Biochemist: How does a binder grip a helical surface whose hydrophobic side chains lie among acidic and basic ones? It has to cover the greasy parts without stranding the charges. The target is a Bacillales ECF-type RNA polymerase sigma factor, possibly a single domain.

Target sequence: MKEENVKPWLFRMRQGEEEAFQEVYRATRTYAYNLIYFLAPHKQDVDDMMSEVYVELIRSIDRYDVEQPFIPWFNGLIVRQVRNWNRSIWRRFRLLERVKEKGYEAPVAGMEDKLGAISDELEVIPAVEKLSFKLKEIVVLRYYQNCSLEEIAAILQIPLGTVKSRHHLAMKKLREHFEHRINPEEASFHVH

Starting minibinder, 63 residues: EIYEVILQIARVANNPRSRRIMKKLVDFFFYGGPSPDSKEYKELMKEGEEYVERTRRENRRRR

Predicted structure:
Amino acid sequence: MKEENVKPWLFRMRQGEEEAFQEVYRATRTYAYNLIYFLAPHKQDVDDMMSEVYVELIRSIDRYDVEQPFIPWFNGLIVRQVRNWNRSIWRRFRLLERVKEKGYEAPVAGMEDKLGAISDELEVIPAVEKLSFKLKEIVVLRYYQNCSLEEIAAILQIPLGTVKSRHHLAMKKLREHFEHRINPEEASFHVH
Amino acid sequence: EIYEVILQIARVANNPRSRRIMKKLVDFFFYGGPSPDSKEYKELMKEGEEYVERTRRENRRRR
């Protein structure tokens, strides 16, 4: 997604032109889908989150400062919507845990519909998914969206020092996850 | 047409109900692909338009 492919349509979208909104959607949909997909804790929610992002885009477009880059602003919008969604899920999760503690366990026997083959990409994805949302958003913006740490600080509206420390902690947690999956005892035995 | 209704809702109210109606219309805009003649489309458009009219009337009373 490039600024020049989106910016010409944003003014006309504000004026109510449906064709302009269609062009903004076409230019942004794959970008938004991929960012939401990597941030979302439950992948079945991605389509609903897409709809919520575009609802918020339409509601918020009058507040967009045309003197600022659109893509960082849109990234911030997406991250805020996913964060709001996650807070709602955390409230529901706490309720389900209370039921589970009282002996209401979800049946697991119906999960015999097994996963297919596992790939190396699946091993990286689980490590990122285990990060807290505050660490995960740094990693996704840095490596999937190719943002600098300075850009991430602007997008998230947090100090650059905070971005740097969260980035460092996230990398540490990812390395620890990778080391545990190799099994240091087996790796030492087999390497030699 | 449908986008104009969505935009009108966005400009008259910012509450959970307005957001729910907007989401239904956005879903139809992207995924519904139904004919404008469909009963489901007409009912949703009517819901959105009635919401805008009612909300504008309420807003005028506060002036």
């Amino acid at each position: 997604m490039k600024e020049e492919n989106v910016k010409p349509w944003l003014f006309r979208m504000r004026q109510g032109e449906e064709e302009a909104f269609q062009e903004v959607y076409r230019a942004t949909r794959t970008y938004a889908y991929n960012l939401i997909y990597f941030l979302a804790p439950h992948k079945q929610d991605v389509d609903d989150m897409m709809s919520e992002v575009y609802v918020e885009l339409i509601r918020s477009i009058d507040r967009y400062d045309v003197e600022q880059p659109f893509i960082p602003w849109f990234n911030g919008l997406i991250v805020r919507q996913v964060r709001n969604w996650n807070r709602s899920i955390w409230r529901r999760f706490r309720l389900l845990e209370r039921v589970k503690e009282k002996g209401y366990e979800a049946p697991v026997a119906g999960m015999e519909d097994k996963l297919g083959a596992i790939s190396d990409e699946l091993e990286v994805i689980p490590a990122v998914e285990k990060l807290s949302f505050k660490l995960k958003e740094i990693v996704v913006l840095r490596y999937y969206q190719n943002c600098s740490l300075e850009e991430i600080a602007a997008i998230l509206q947090i100090p650059l020092g905070t971005v740097k420390s969260r980035h460092h902690l996230a990398m540490k947690k990812l390395r620890e996850h990778f080391e545990h999956r190799i099994n240091p005892e087996e790796a030492s035995f087999h390497v030699h | 047409e449908i986008y104009e209704v969505i935009l009108q809702i966005a400009r008259v109210a910012n509450n959970p109900r307005s957001r729910r109606i907007m989401k239904k219309l956005v879903d139809f805009f992207f995924y519904g692909g139904p004919s404008p003649d469909s009963k489901e489309y007409k009912e949703l458009m009517k819901e959105g338009e009635e919401y805008v009219e009612r909300t504008r009337r309420e807003n005028r009373r506060r002036r």

Structural biologist: Every structure and outcome here is computed, with no measured affinity behind it. Each design alters the reference, meaning the best binder so far. Substituted residues are the binder's, and the partners they touch are the target's.

Biochemist: F29, in binder helix 2, lies against target E18, F21 and Q22. After F29->Y, does the binder attach better?

Structural biologist: Yes, it is predicted to, and this becomes the reference. The ring stays against F21 and gains hydrogen bonds to E18 and Q22. Tyrosine probably suits a hydrophobic patch with a polar rim.

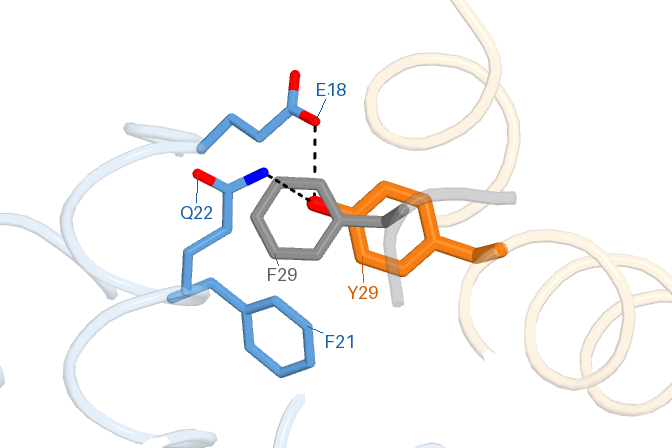
F29->Y beside target E18, F21 and Q22, with the old side chain gray, the new orange and target residues blue. Throughout, dashed lines are the polar contacts of just the one model drawn; some don't hold up in repeat predictions, and the text doesn't count them.

Biochemist: K23, also in helix 2, forms a salt bridge with D48 and touches S51 and E52. Does K23->Y impair binding?

Structural biologist: Yes, severely, in the prediction. No reliable pose emerges. Removing a positive charge beside two carboxylates is the likely cost, though the ring's bulk may contribute.

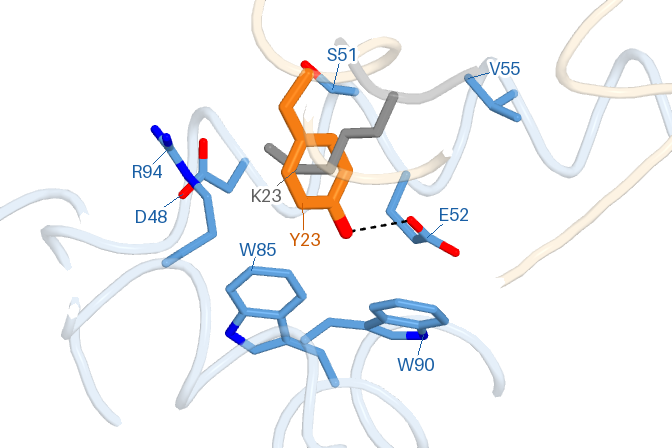
K23->Y near target D48, S51 and E52.

Biochemist: Summarise E1->R + N14->S + K23->I + F30->Y. E1 grazes E18, loop residue N14 touches R59, K23 pairs with D48, and F30 meets F21, Y25 and Y54.

Structural biologist: Greatly reduced predicted binding, with no trustworthy placement. The lost charge at 23 is again a suspect, but no substitution is isolated.

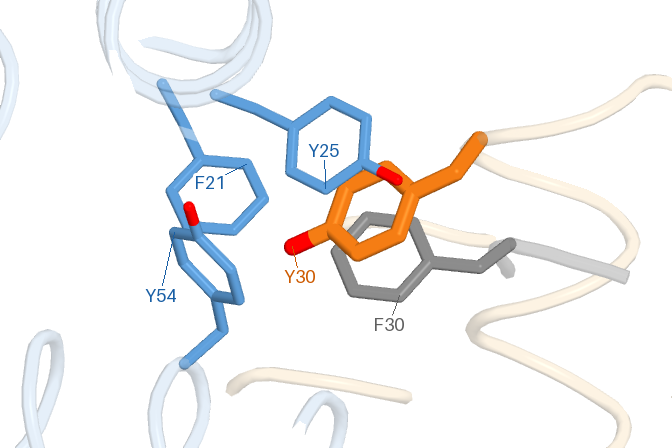
F30->Y near target F21, Y25 and Y54.

Biochemist: Does S18->A + K23->Y + F30->Y + Y31->R retain, exceed or fall short of the reference? S18 hydrogen-bonds to R59, Y31 brushes D47, M50 and S51, and K23 and F30 sit as before.

Structural biologist: Its predicted binding falls far short, and the pose is uncertain. K23->Y is damaging alone, and the others do not rescue it.

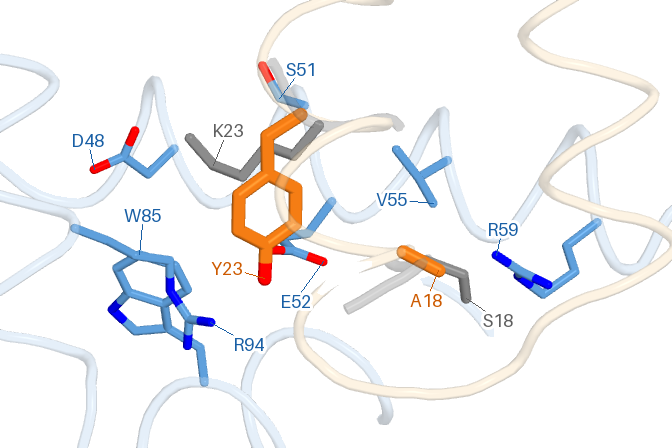
K23->Y and S18->A, overlaid on the earlier pose, near target D48, E52 and R59.

Biochemist: Is E1->G + R19->Y + M22->A + E53->A likely to gain or lose affinity? E1 grazes E18, R19 pairs with E56 near R59, M22 covers V55, and E53 has no steady partner.

Structural biologist: A large loss is predicted, without a dependable pose. Giving up a salt bridge and hydrophobic cover together could explain it.

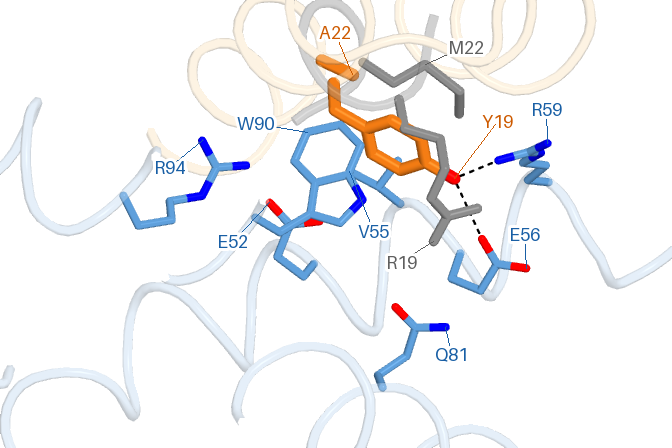
R19->Y and M22->A near target V55, E56 and R59.

Biochemist: Would M22->L alone, at that V55 contact in helix 2, compromise the hold?

Structural biologist: Yes, the modelled hold weakens sharply. Leucine still touches V55, so the contacts do not explain it.

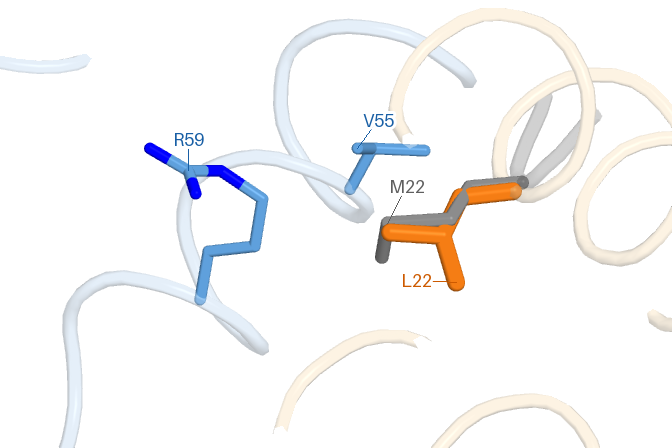
M22->L beside target V55 and R59.

Biochemist: Does the binder attach better after E4->M + I6->M + M22->L + P34->T? In helix 1, I6 touches I58. M22 covers V55, while E4 and P34 lack steady partners.

Structural biologist: Yes, predicted attachment improves, giving a new reference. M4 reaches G16, M6 keeps I58, L22 touches V55 and R59, and T34 stays free. Binder Y3 regains contacts with M13 and G16, although the binder's loop loses some with R59. Better packing along helix 1 may help. Leucine's effect at 22 apparently depends on the accompanying substitutions.

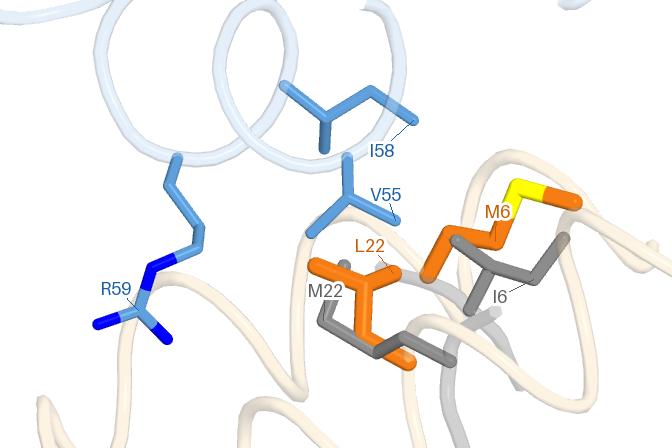
M22->L and I6->M beside target V55, I58 and R59.

Biochemist: Does E1->P + L7->P + R11->W + Y29->L impair binding? E1 is near E18, L7 skims the M13 to G16 stretch, R11 bonds to D62 and the R14 backbone, and Y29 meets F21 and Q22.

Structural biologist: Yes, predicted binding suffers badly, and no pose is convincing. Proline may disrupt helix 1, while the substitutions at 11 and 29 remove polar partners.

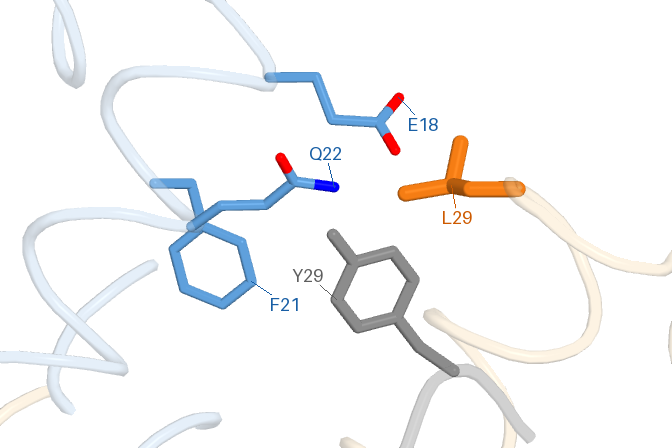
Y29->L, overlaid on the earlier pose, near target E18, F21 and Q22.

Biochemist: Summarise I9->V + N14->D + K23->R + F30->M. I9 has no steady contact, N14 hydrogen-bonds to R59, K23 now rests on E52 and V55, and F30 meets F21, Y25 and Y54.

Structural biologist: Enhanced predicted binding, so all four enter the reference. D14 forms a salt bridge with R59. R23 pairs with both D48 and E52 and touches S51, V55 and L95. M30 lies against Y25, M50, S51 and Y54, while V9 stays free. Better charge matching is a plausible reason, though none can be credited separately.

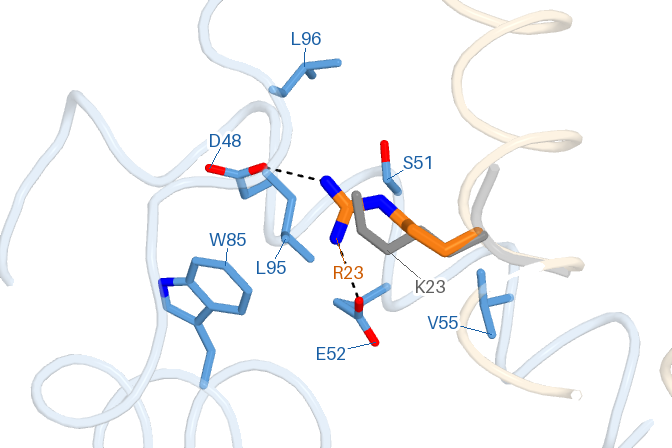
K23->R among target D48, S51, E52, V55 and L95.

Biochemist: How does E1->K + M4->I + L22->M + E40->D compare with the reference? E1 touches the like-charged E18, M4 meets G16, L22 covers V55, I58 and R59, and E40 is unengaged.

Structural biologist: It retains about the same predicted binding, and the reference stays. K1 only grazes E18, I4 keeps G16, M22 keeps V55 and I58, and D40 is free. Similar hydrophobic side chains seem acceptable at 4 and 22 in this setting.

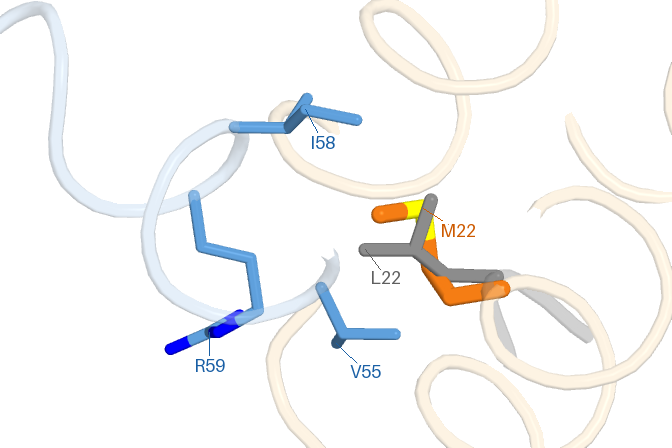
L22->M beside target V55, I58 and R59.

Biochemist: Should E1->M + I2->V + A10->P + V26->L gain or lose affinity? E1 and I2 are by E18, A10 touches R59, and V26 rests on S51 and V55.

Structural biologist: It is expected to lose a great deal. P10 keeps R59 and L26 adds Y54, but binder M6 leaves I58 and binder Y3 loses its backbone hydrogen bond to E18. Proline may distort helix 1, or leucine may crowd the interface.

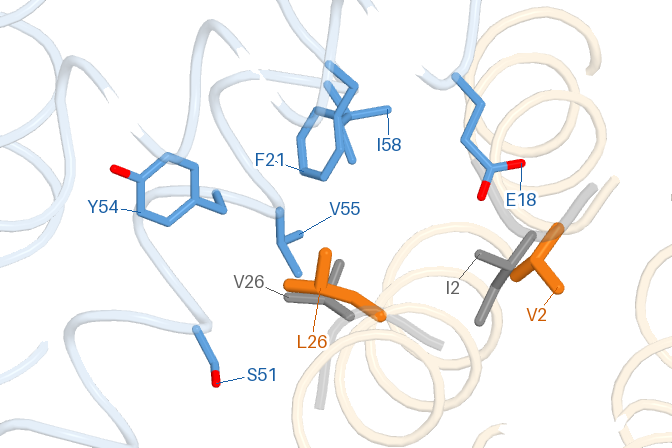
V26->L and I2->V near target E18, S51, Y54 and V55.

Biochemist: Would E1->G, removing the acid beside target E18, compromise the hold?

Structural biologist: Unlikely; the modelled hold is about the same, and the reference stands. G1 and M4 make backbone hydrogen bonds to E18. The terminal side chain probably matters little.

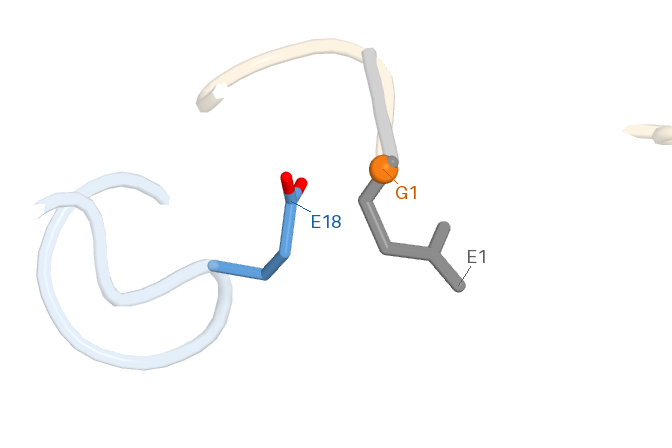
E1->G beside target E18.

Biochemist: Does Y3->H + A10->D + R19->D + Y29->V attach better? Y3 nestles among M13, G16, E17, E18, F21 and I58, hydrogen-bonding to the M13 backbone. A10 touches R59, R19 pairs with E56, and Y29 covers F21, Q22 and Y25.

Structural biologist: No, it is predicted to attach far less well, with no credible pose. Both tyrosines give way to smaller residues, and D19 may be repelled by E56.

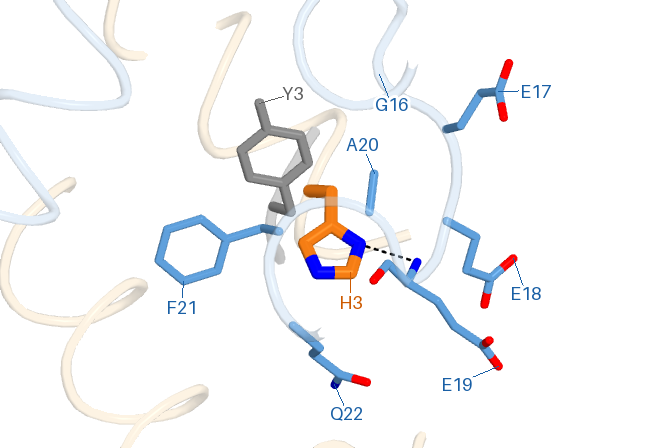
Y3->H near target G16, E17, E18 and F21.

Biochemist: Does Y3->N + M6->W + D27->W + Y29->E impair binding? The tyrosines flank F21, M6 touches I58, and D27 hydrogen-bonds to S51 and touches L96.

Structural biologist: Yes, the predicted impairment is large, and the pose shifts. N3 merely grazes G16, W27 makes only glancing contacts, and binder R23 loses D48. W6 reaches M13, F21 and I58, and E29 hydrogen-bonds to Q22, apparently without making up the losses.

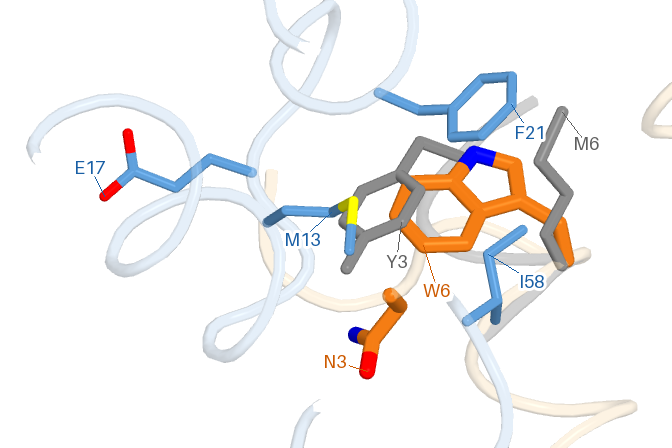
Y3->N and M6->W near target M13, F21 and I58, with the old binder overlaid on the new pose.

Biochemist: Summarise E1->A + I2->N + Y3->M + D14->T. The first two sit by E18, Y3 fills its pocket beside M13, and D14 pairs with R59.

Structural biologist: Strongly reduced predicted binding, and no settled pose. Methionine lacks tyrosine's ring and hydroxyl, and threonine cannot form a salt bridge. Either could matter.

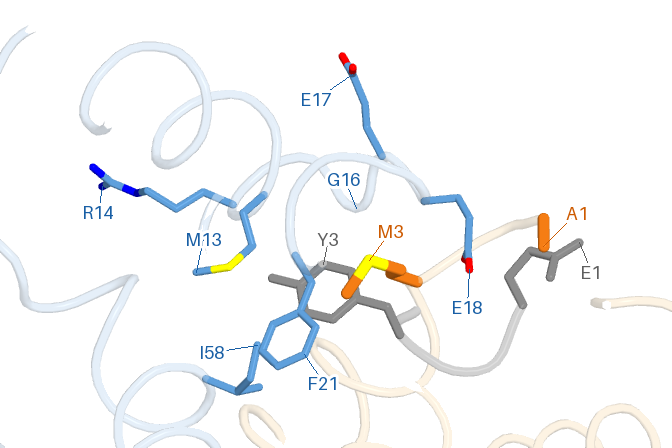
Y3->M and E1->A near target M13, E18, F21 and I58.

Biochemist: Does Y3->I + A10->W + R19->W + V26->W match the reference? Y3 occupies that pocket, A10 touches R59, R19 pairs with E56, and V26 meets S51 and V55.

Structural biologist: Predicted binding falls well short, with no reliable arrangement. Tryptophans may overcrowd the small sites at 10 and 26, besides the losses at 3 and 19.

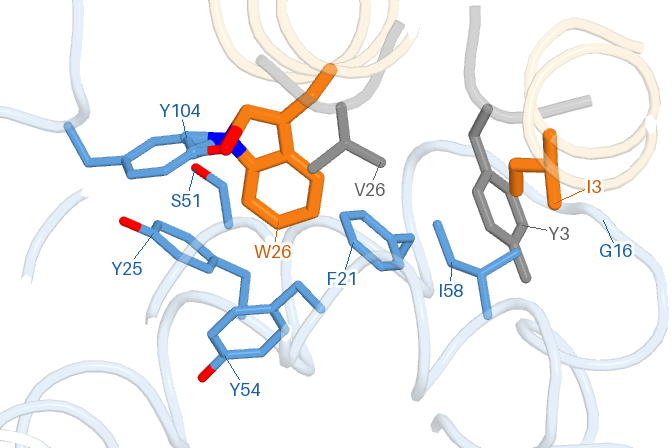
Y3->I and V26->W near target F21, S51, Y54 and I58.

Biochemist: Is I2->W + Y3->R + A10->S + R19->Y likely to gain or lose affinity? I2 skims E18, Y3 is in its pocket, A10 meets R59, and R19 pairs with E56.

Structural biologist: A heavy loss is predicted. W2 reaches Q15 and G16, S10 touches I58 and R59, and Y19 hydrogen-bonds to E52. But R3 only brushes G16, and the E56 salt bridge is gone, probably outweighing those additions.

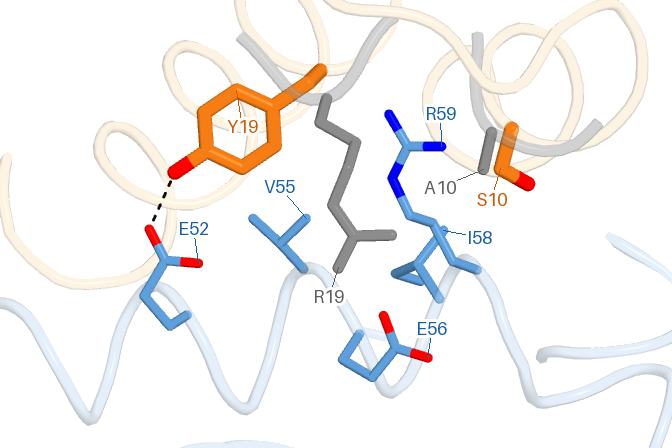
R19->Y and A10->S near target E52, E56, I58 and R59.

Biochemist: Which design is best overall?

Structural biologist: The one carrying E4->M + I6->M + I9->V + N14->D + M22->L + K23->R + F29->Y + F30->M + P34->T. Its modelled interface is confident, and its predicted binding is far better than the start's.

Final sequence: EIYMVMLQVARVADNPRSRRILRKLVDFYMYGGTSPDSKEYKELMKEGEEYVERTRRENRRRR

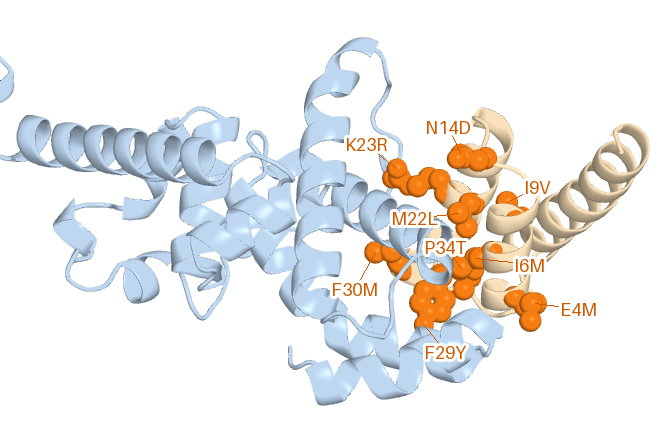
The final complex, with the target pale blue, the binder pale orange and side chains that differ from the start as orange spheres.

Biochemist: So what does this target want?

Structural biologist: The predictions favor tyrosines at binder positions 3 and 29, flanking target F21, although Y3 is never substituted alone. They favor hydrophobic side chains at 4, 6, 22, 26 and 30, covering target G16, I58, V55 and Y54, with methionine or leucine at 22 depending on context. Charges should complement the target: R23 for D48 and E52, R19 for E56, R11 for D62, and D14 for R59. Position 1 is tolerant.

The clearest thing to avoid is trading the positive charge at 23 for an aromatic ring. With less certainty, since these substitutions come in groups, the predictions also disfavor replacing Y3 or R19, putting proline in helix 1, and adding bulk at 10 or 26.